How does a small antibody grip a surface that is both greasy and charged? This site on a Bacillus peptide ABC transporter substrate-binding protein is mostly helical, with leucine, valine and aromatic side chains lying among lysines, next to a loop rich in amides. A binder has to cover the nonpolar groups while offering the polar ones something in exchange for the water they lose.

The target sequence, possibly a single domain of the protein, is: MEFLMTEKQKQFYWKKKRLVELKLQGLTHKQVREQLNEELREKGIKEVSLSYVKVYWHQFNKQQNG

The starting binder is a nanobody (VHH): ELQLVESGGGLVQAGGSLTVSCAASGFTFSTSAMGWSRQAPGKERELVAMISRNGFTMYADTVEGRFTISRDNAKNTLYLQMNSLKPEDTAMYYCVAQYQRGSSPDSESSTYWGQGTQVTVSG

The predicted pose of the binder on its target:
């Protein structure tokens, strides 16, 4: 599965996983955006909005396994 | 009152297996995202496993394929099955919960931590 992913798909997955990690560490939506964007800038990846953080965290909470 | 109480830690040989548990009370467990965080001496906390309220799981690369997070909403209990344990997995393991009162994307949540259970992997 992973060997079929493009670099953009890998970045997309990493970004979402990192967002969830930061939320579960206790960061607010704003703090998650700030920290995630710092890491994205270091990687040369486009930053995310506060709305992105809010929406994806909501989607993660609804997501089913399977 | 919200409580998260971890148990099941101990000493185990490298290559062995161990399951830790987290008993939760004082909040609506079935609607909370949960996770396991660990901290080894002299290292930063690392979130190793995450589970959504509906059972979707994500893992740190360092434990992928070896650790399995699961939840039993009827028992308000979170589990972490750890297989193929390495000395590098030695750490205090903490249960983490994100309790959210609203269902909208704008809702904030509160994060709660247990006091941890020690896992020591020798060899």
């Amino acid at each position: 599965m992973e060997f079929l992913m493009t670099e953009k798909q890998k970045q997309f997955y990493w970004k979402k996983k990192r967002l969830v990690e930061l939320k579960l560490q206790g960061l607010t939506h704003k703090q998650v955006r700030e920290q995630l964007n710092e890491e994205l800038r270091e990687k040369g990846i486009k930053e995310v909005s506060l709305s992105y953080v809010k929406v994806y965290w909501h989607q993660f909470n609804k997501q089913q396994n399977g | 009152e919200l409580q998260l109480v971890e148990s099941g830690g101990g000493l185990v040989q490298a290559g062995g297996s161990l399951t830790v548990s987290c008993a939760a009370s004082g909040f609506t467990f079935s609607t909370s995202a949960m996770g396991w965080s660990r901290q080894a001496p002299g290292k930063e906390r690392e979130l190793v496993a995450m589970i959504s309220r509906n059972g979707f799981t994500m893992y740190a690369d360092t434990v992928e394929g070896r650790f399995t997070i699961s939840r039993d909403n009827a028992k308000n209990t979170l589990y972490l099955q750890m297989n193929s344990l390495k000395p590098e997995d030695t750490a205090m393991y903490y249960c983490v919960a994100q309790y959210q009162r609203g269902s909208s994307p704008d809702s904030e949540s509160s994060t709660y931590w247990g006091q941890g259970t020690q896992v020591t992997v020798s060899g």

Residues are numbered sequentially along each chain, not by an antibody scheme. All structures and binding effects here come from computation, not measurement. Each candidate is built on and compared with the best design so far, called the template.

The first candidate carries T111E in the binder's CDR3, where threonine rests against the target's Gly26. The predicted effect is strongly negative, and the template stays. The mutant cannot be placed reliably on the target, so its contacts are unknown. A long, charged glutamate may fit poorly so near the target's backbone.

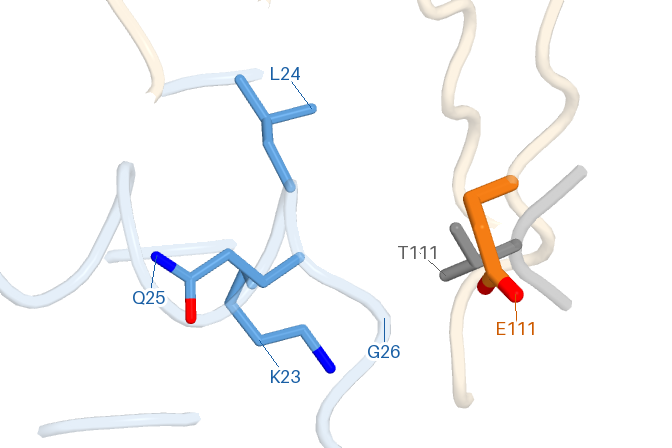
T111E beside target Lys23, Leu24, Gln25 and Gly26, with the old side chain in gray, the new one in orange and target residues in blue. Each close-up shows one of several predicted models, with close polar atoms joined by dashes; a bond that most other predictions lack is treated as absent in the text.

In CDR2, S52L replaces a serine that touches the target's Phe60 and Asn61 and hydrogen-bonds to the backbone of its Gln63. This mutation is predicted to impair binding and is dropped. The modelled arrangement is uncertain, but leucine lacks the hydroxyl for that bond and may need more room than is available.

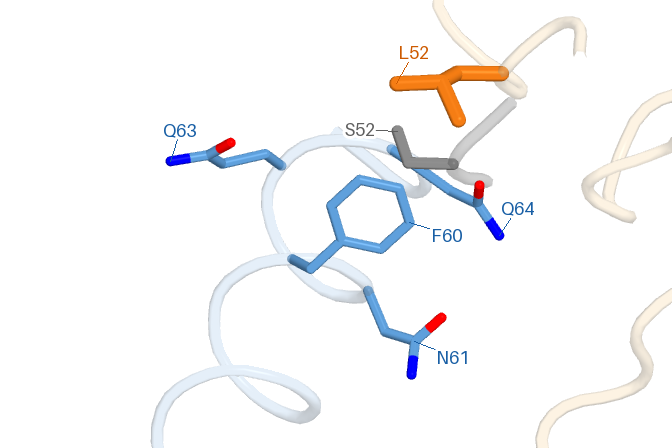
S52L with target Phe60, Asn61, Gln63 and Gln64.

S109D puts a carboxylate on a CDR3 position where serine only grazes the target's Lys23 and Trp57. The candidate is expected to be a stronger binder and becomes the template. Asp109 hydrogen-bonds to Trp57, whose ring NH is a natural partner for a carboxylate, and this probably accounts for the gain. Nearby, the binder's backbone gains a hydrogen bond from Pro105 to target His29 and loses one from Ser103 to target His58.

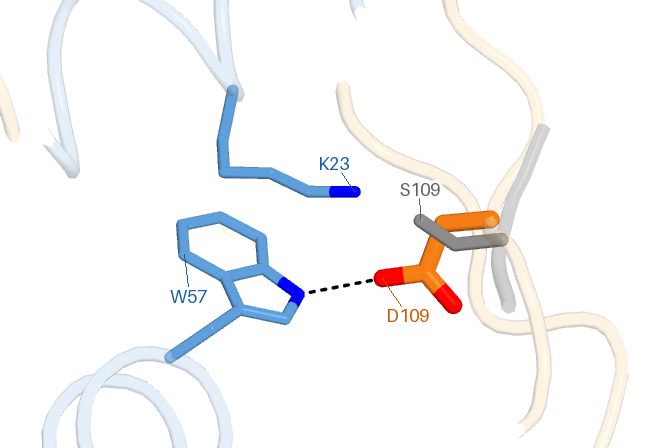
S109D with target Lys23 and Trp57.

Q98N shortens a CDR3 glutamine that hydrogen-bonds to the backbone of target Lys23 and lies against target Leu24 and Trp57. The predicted effect is positive, and the mutation is carried forward. Asn98 keeps only the Trp57 contact, but the binder's Val96 settles against Leu24 and its Asp109 forms a salt bridge with Lys23. Binder Glu108 gives up its own bridge to that lysine, and the backbone bonds from binder Pro105 and Ser107 to target His29 disappear. The shorter amide may let the loop resettle with Asp109 better placed.

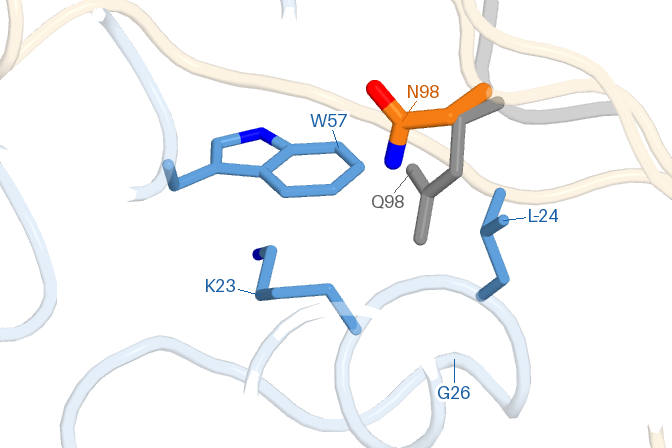
Q98N with target Lys23, Leu24, Gly26 and Trp57.

S52Y sets an aromatic ring where the binder's serine meets target Phe60, Asn61 and the Gln63 backbone. It is predicted to diminish binding sharply and is not kept. No dependable structure of the complex emerges. Tyrosine does have a hydroxyl, but holds it much farther out, on a ring that probably crowds the site.

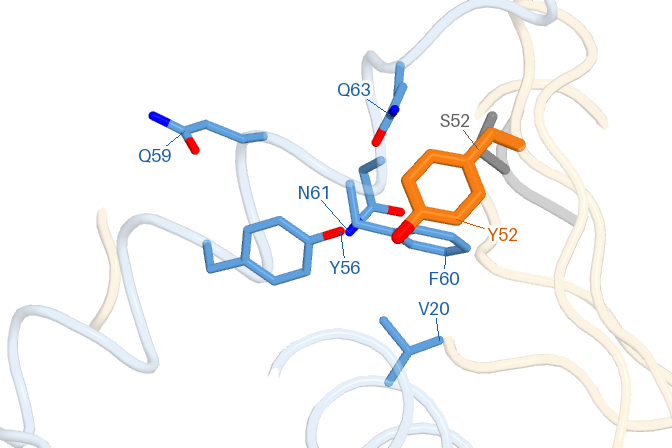
S52Y laid onto the earlier design's pose, with target residues including Phe60, Asn61 and Gln63.

G55Q adds a side chain to a CDR2 glycine that lightly brushes the target's Gln63 and Asn65. Predicted binding is essentially unchanged, so glycine stays. The backbone of Gln55 hydrogen-bonds to Asn65, and binder Thr111 picks up contact with target Leu24. The new side chain itself seems to contribute little.

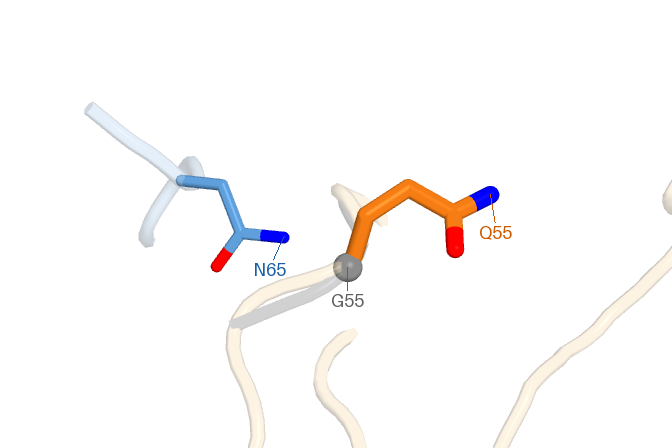
G55Q with target Asn65.

In CDR1, A33P changes an alanine that sits against the target's Trp57. This is predicted to boost binding, and the candidate takes over as template. Pro33 touches both Trp57 and target Asn61, the backbones of binder Thr31 and Arg53 gain hydrogen bonds to Asn61, and binder Thr111 reaches target Leu24. Proline offers more nonpolar surface and restricts the backbone, which may hold the neighbouring loops in a favorable shape.

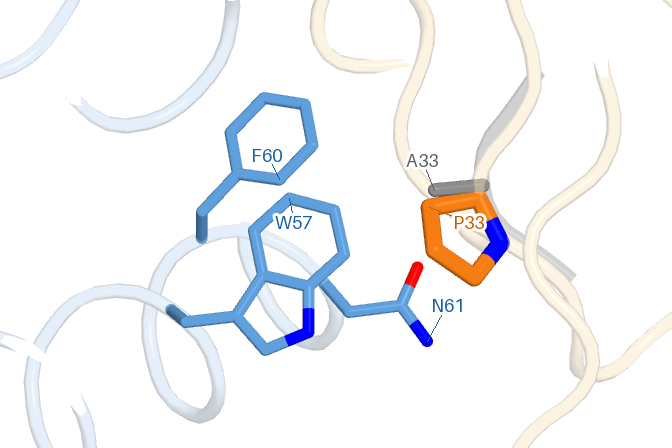
A33P with target Trp57, Phe60 and Asn61.

F56Y adds a hydroxyl to the CDR2 ring that leans on the target's Phe60 and Gln63. The predicted effect is neutral, and the template keeps phenylalanine. Tyr56 preserves both contacts and extends to target Gln64, suggesting that the shared ring does the useful work.

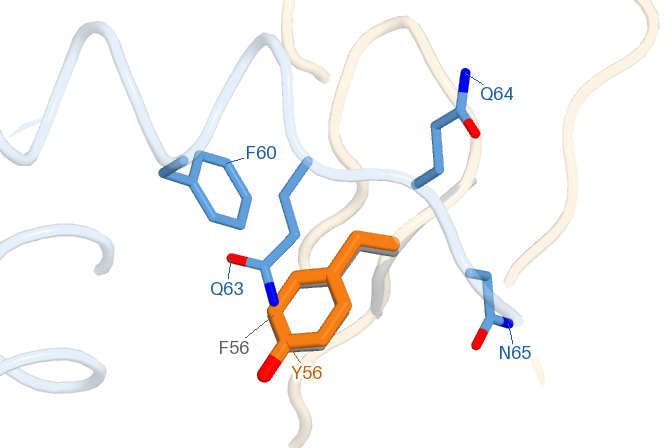
F56Y with target Phe60, Gln63, Gln64 and Asn65.

N54S trims a CDR2 asparagine that hydrogen-bonds to the backbone of target Lys62 and touches target Gln64. The result is expected to be a much weaker binder and is set aside. Ser54 makes only glancing contact with the target from Lys62 to Gln64, and the backbone bonds from binder Thr31 and Arg53 to target Asn61 are lost. Serine is apparently too short to anchor this turn.

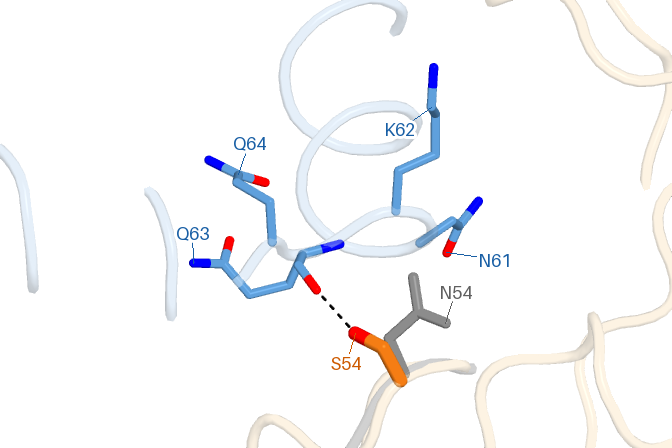
N54S with target Asn61, Lys62, Gln63 and Gln64.

Y59L alters a CDR2 tyrosine whose backbone hydrogen-bonds to the target's Lys17. Binding is predicted to stay about level, and the template is unchanged. Leu59 makes the same bond, as one might expect of a contact that does not use the side chain.

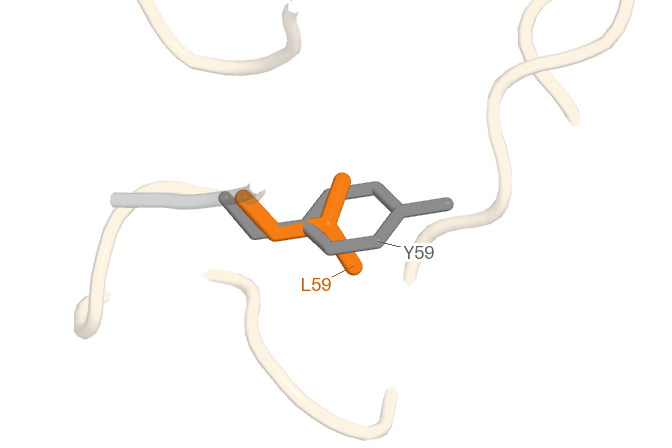
Y59L, with no target residue close enough to be drawn.

G55E introduces an acid at the binder's Gly55, whose backbone hydrogen-bonds to target Asn65 in the current template. It has no appreciable predicted effect and is not adopted. Glu55 loses that bond and merely skims target Gln63 and Asn65. Together with the glutamine variant, this points to a tolerant position at the edge of the interface.

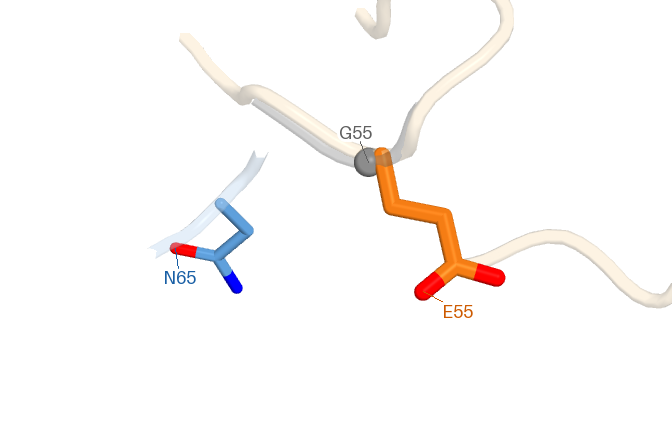
G55E with target Asn65.

F56V swaps the binder's ring beside target Phe60 and Gln63 for a small, branched side chain. The mutation is predicted to impair binding severely, so phenylalanine remains. Val56 touches target Gln63 and Asn65 but no longer reaches Phe60. Binder Ser52 loses its contact with target Asn61 and its bond to the Gln63 backbone, which binder Asn54 now engages, and binder Thr31 lets go of Asn61. Since tyrosine is tolerated, a large ring is probably needed to reach Phe60 and keep CDR2 aligned.

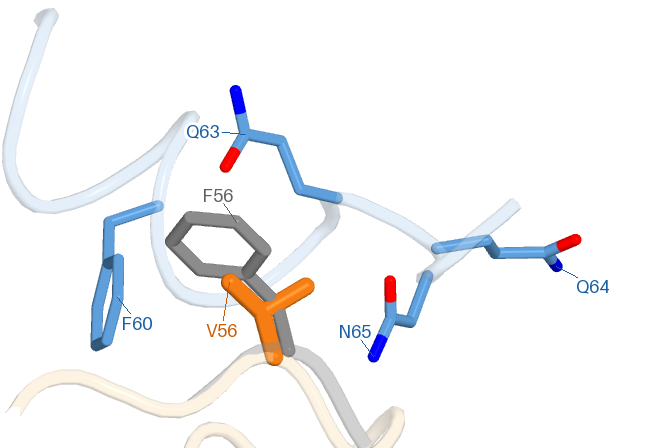
F56V with target Phe60, Gln63, Gln64 and Asn65.

In CDR3, P105D replaces a proline nestled against the target's Lys54 and His58. The predicted effect is negative, and the template stands. Asp105 hardly meets Lys54, while binder Asp106 loses its salt bridge to that lysine and binder Asp109 its bond to target Trp57. Proline may shape the loop so that those acids find their partners, something an extra charge does not replace.

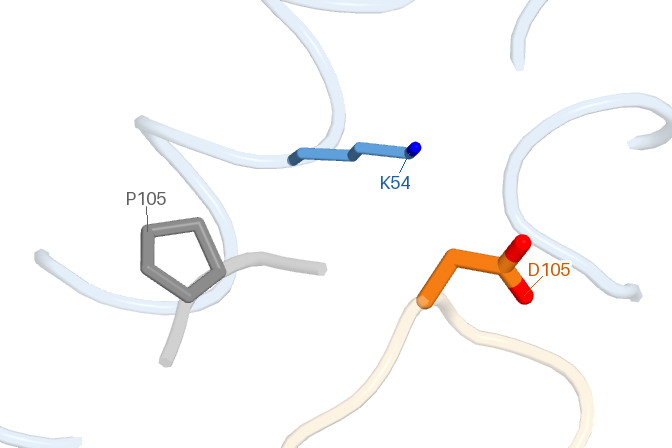
P105D with target Lys54, the old binder laid onto the new pose.

Next door, D106L exchanges the aspartate that forms a salt bridge with target Lys54 for a hydrophobic residue. This candidate is expected to be a weaker binder and is left behind. Leu106 still touches the lysine but cannot pair with its charge, the likely cause of the drop. In addition, binder Arg53 comes close to the like-charged target Lys62, and binder Gly55 loses its backbone bond to target Asn65.

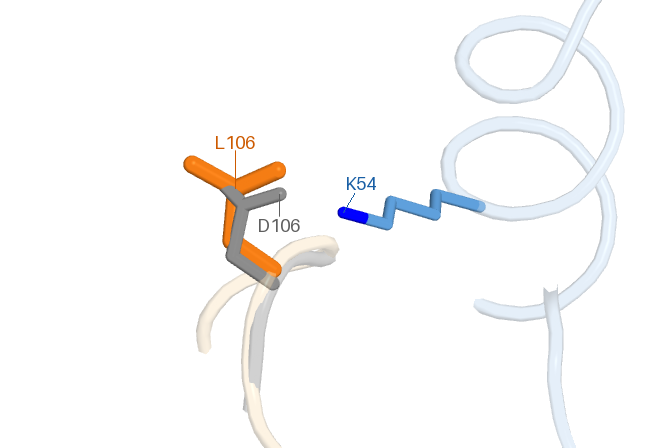
D106L with target Lys54.

S52N places an amide where the binder's serine contacts target Phe60 and Asn61 and bonds to the Gln63 backbone. It is predicted to diminish binding, and serine is retained. Asn52 keeps those contacts and adds a hydrogen bond to the Phe60 backbone, while binder Asn54 gains one to the Gln63 backbone. However, binder Thr31 and Arg53 lose their backbone bonds to Asn61. Leucine, tyrosine and asparagine are all larger than serine, so limited space is a plausible common explanation.

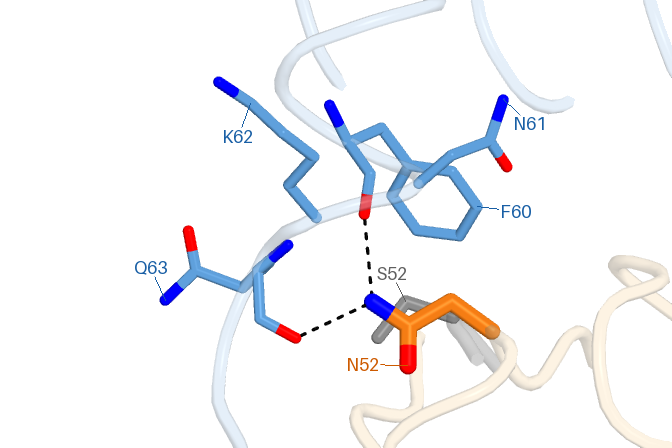
S52N with target Phe60, Asn61, Lys62 and Gln63.

D109Q substitutes a longer, neutral amide for the CDR3 aspartate that pairs with target Lys23 and hydrogen-bonds to target Trp57. The predicted effect is large and negative, so aspartate stays. Gln109 makes a hydrogen bond to Lys23 in place of the salt bridge and loses Trp57, and the backbone bonds from binder Thr31 and Arg53 to target Asn61 also vanish. A short carboxylate seems to serve both partners better than serine or glutamine can.

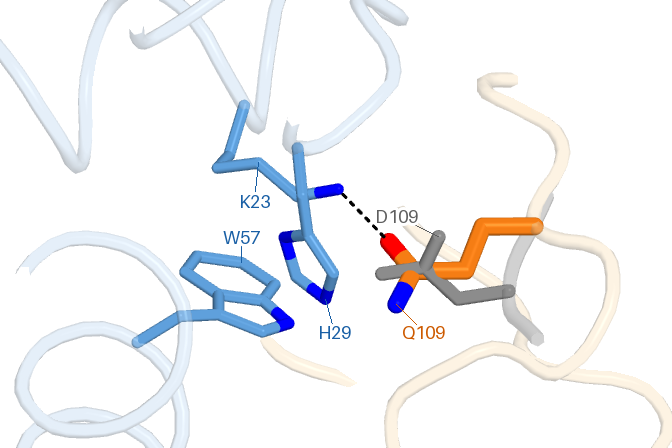
D109Q with target Lys23, His29 and Trp57.

The best design overall combines S109D, Q98N and A33P. It is expected to be a much stronger binder than the starting nanobody, and its interface is modelled with confidence.

Its sequence is: ELQLVESGGGLVQAGGSLTVSCAASGFTFSTSPMGWSRQAPGKERELVAMISRNGFTMYADTVEGRFTISRDNAKNTLYLQMNSLKPEDTAMYYCVANYQRGSSPDSEDSTYWGQGTQVTVSG

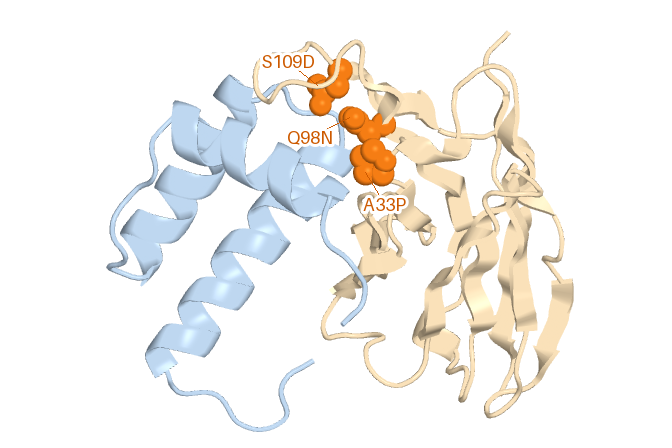
The whole final complex, with the target in pale blue, the binder in pale orange and the side chains that differ from the start as orange spheres.

For this target, the predictions favor a binder that surrounds the target's aromatic residues and meets its lysines with well-placed acids. Around target Trp57, that means proline at binder position 33, a short amide at 98 and an aspartate at 109 that also pairs with target Lys23. Along the target from Phe60 to Gln64, they favor a small serine at binder position 52, asparagine at 54 and an aromatic ring at 56. Target Lys54 is best served by the binder's Pro105 and Asp106. Binder Leu47, Met50 and Met58 cover the patch around target Val20 and Leu24, though no candidate tests them, while positions 55 and 59 accept the substitutions tried with little predicted effect.

The predictions argue against added bulk at binder position 52, smaller side chains at 54 or 56, neutral replacements for the acids at 106 and 109, and new acids at 105 or 111. Even on a surface this rich in lysine, negative charge appears to help only where the loop can hold it against a partner.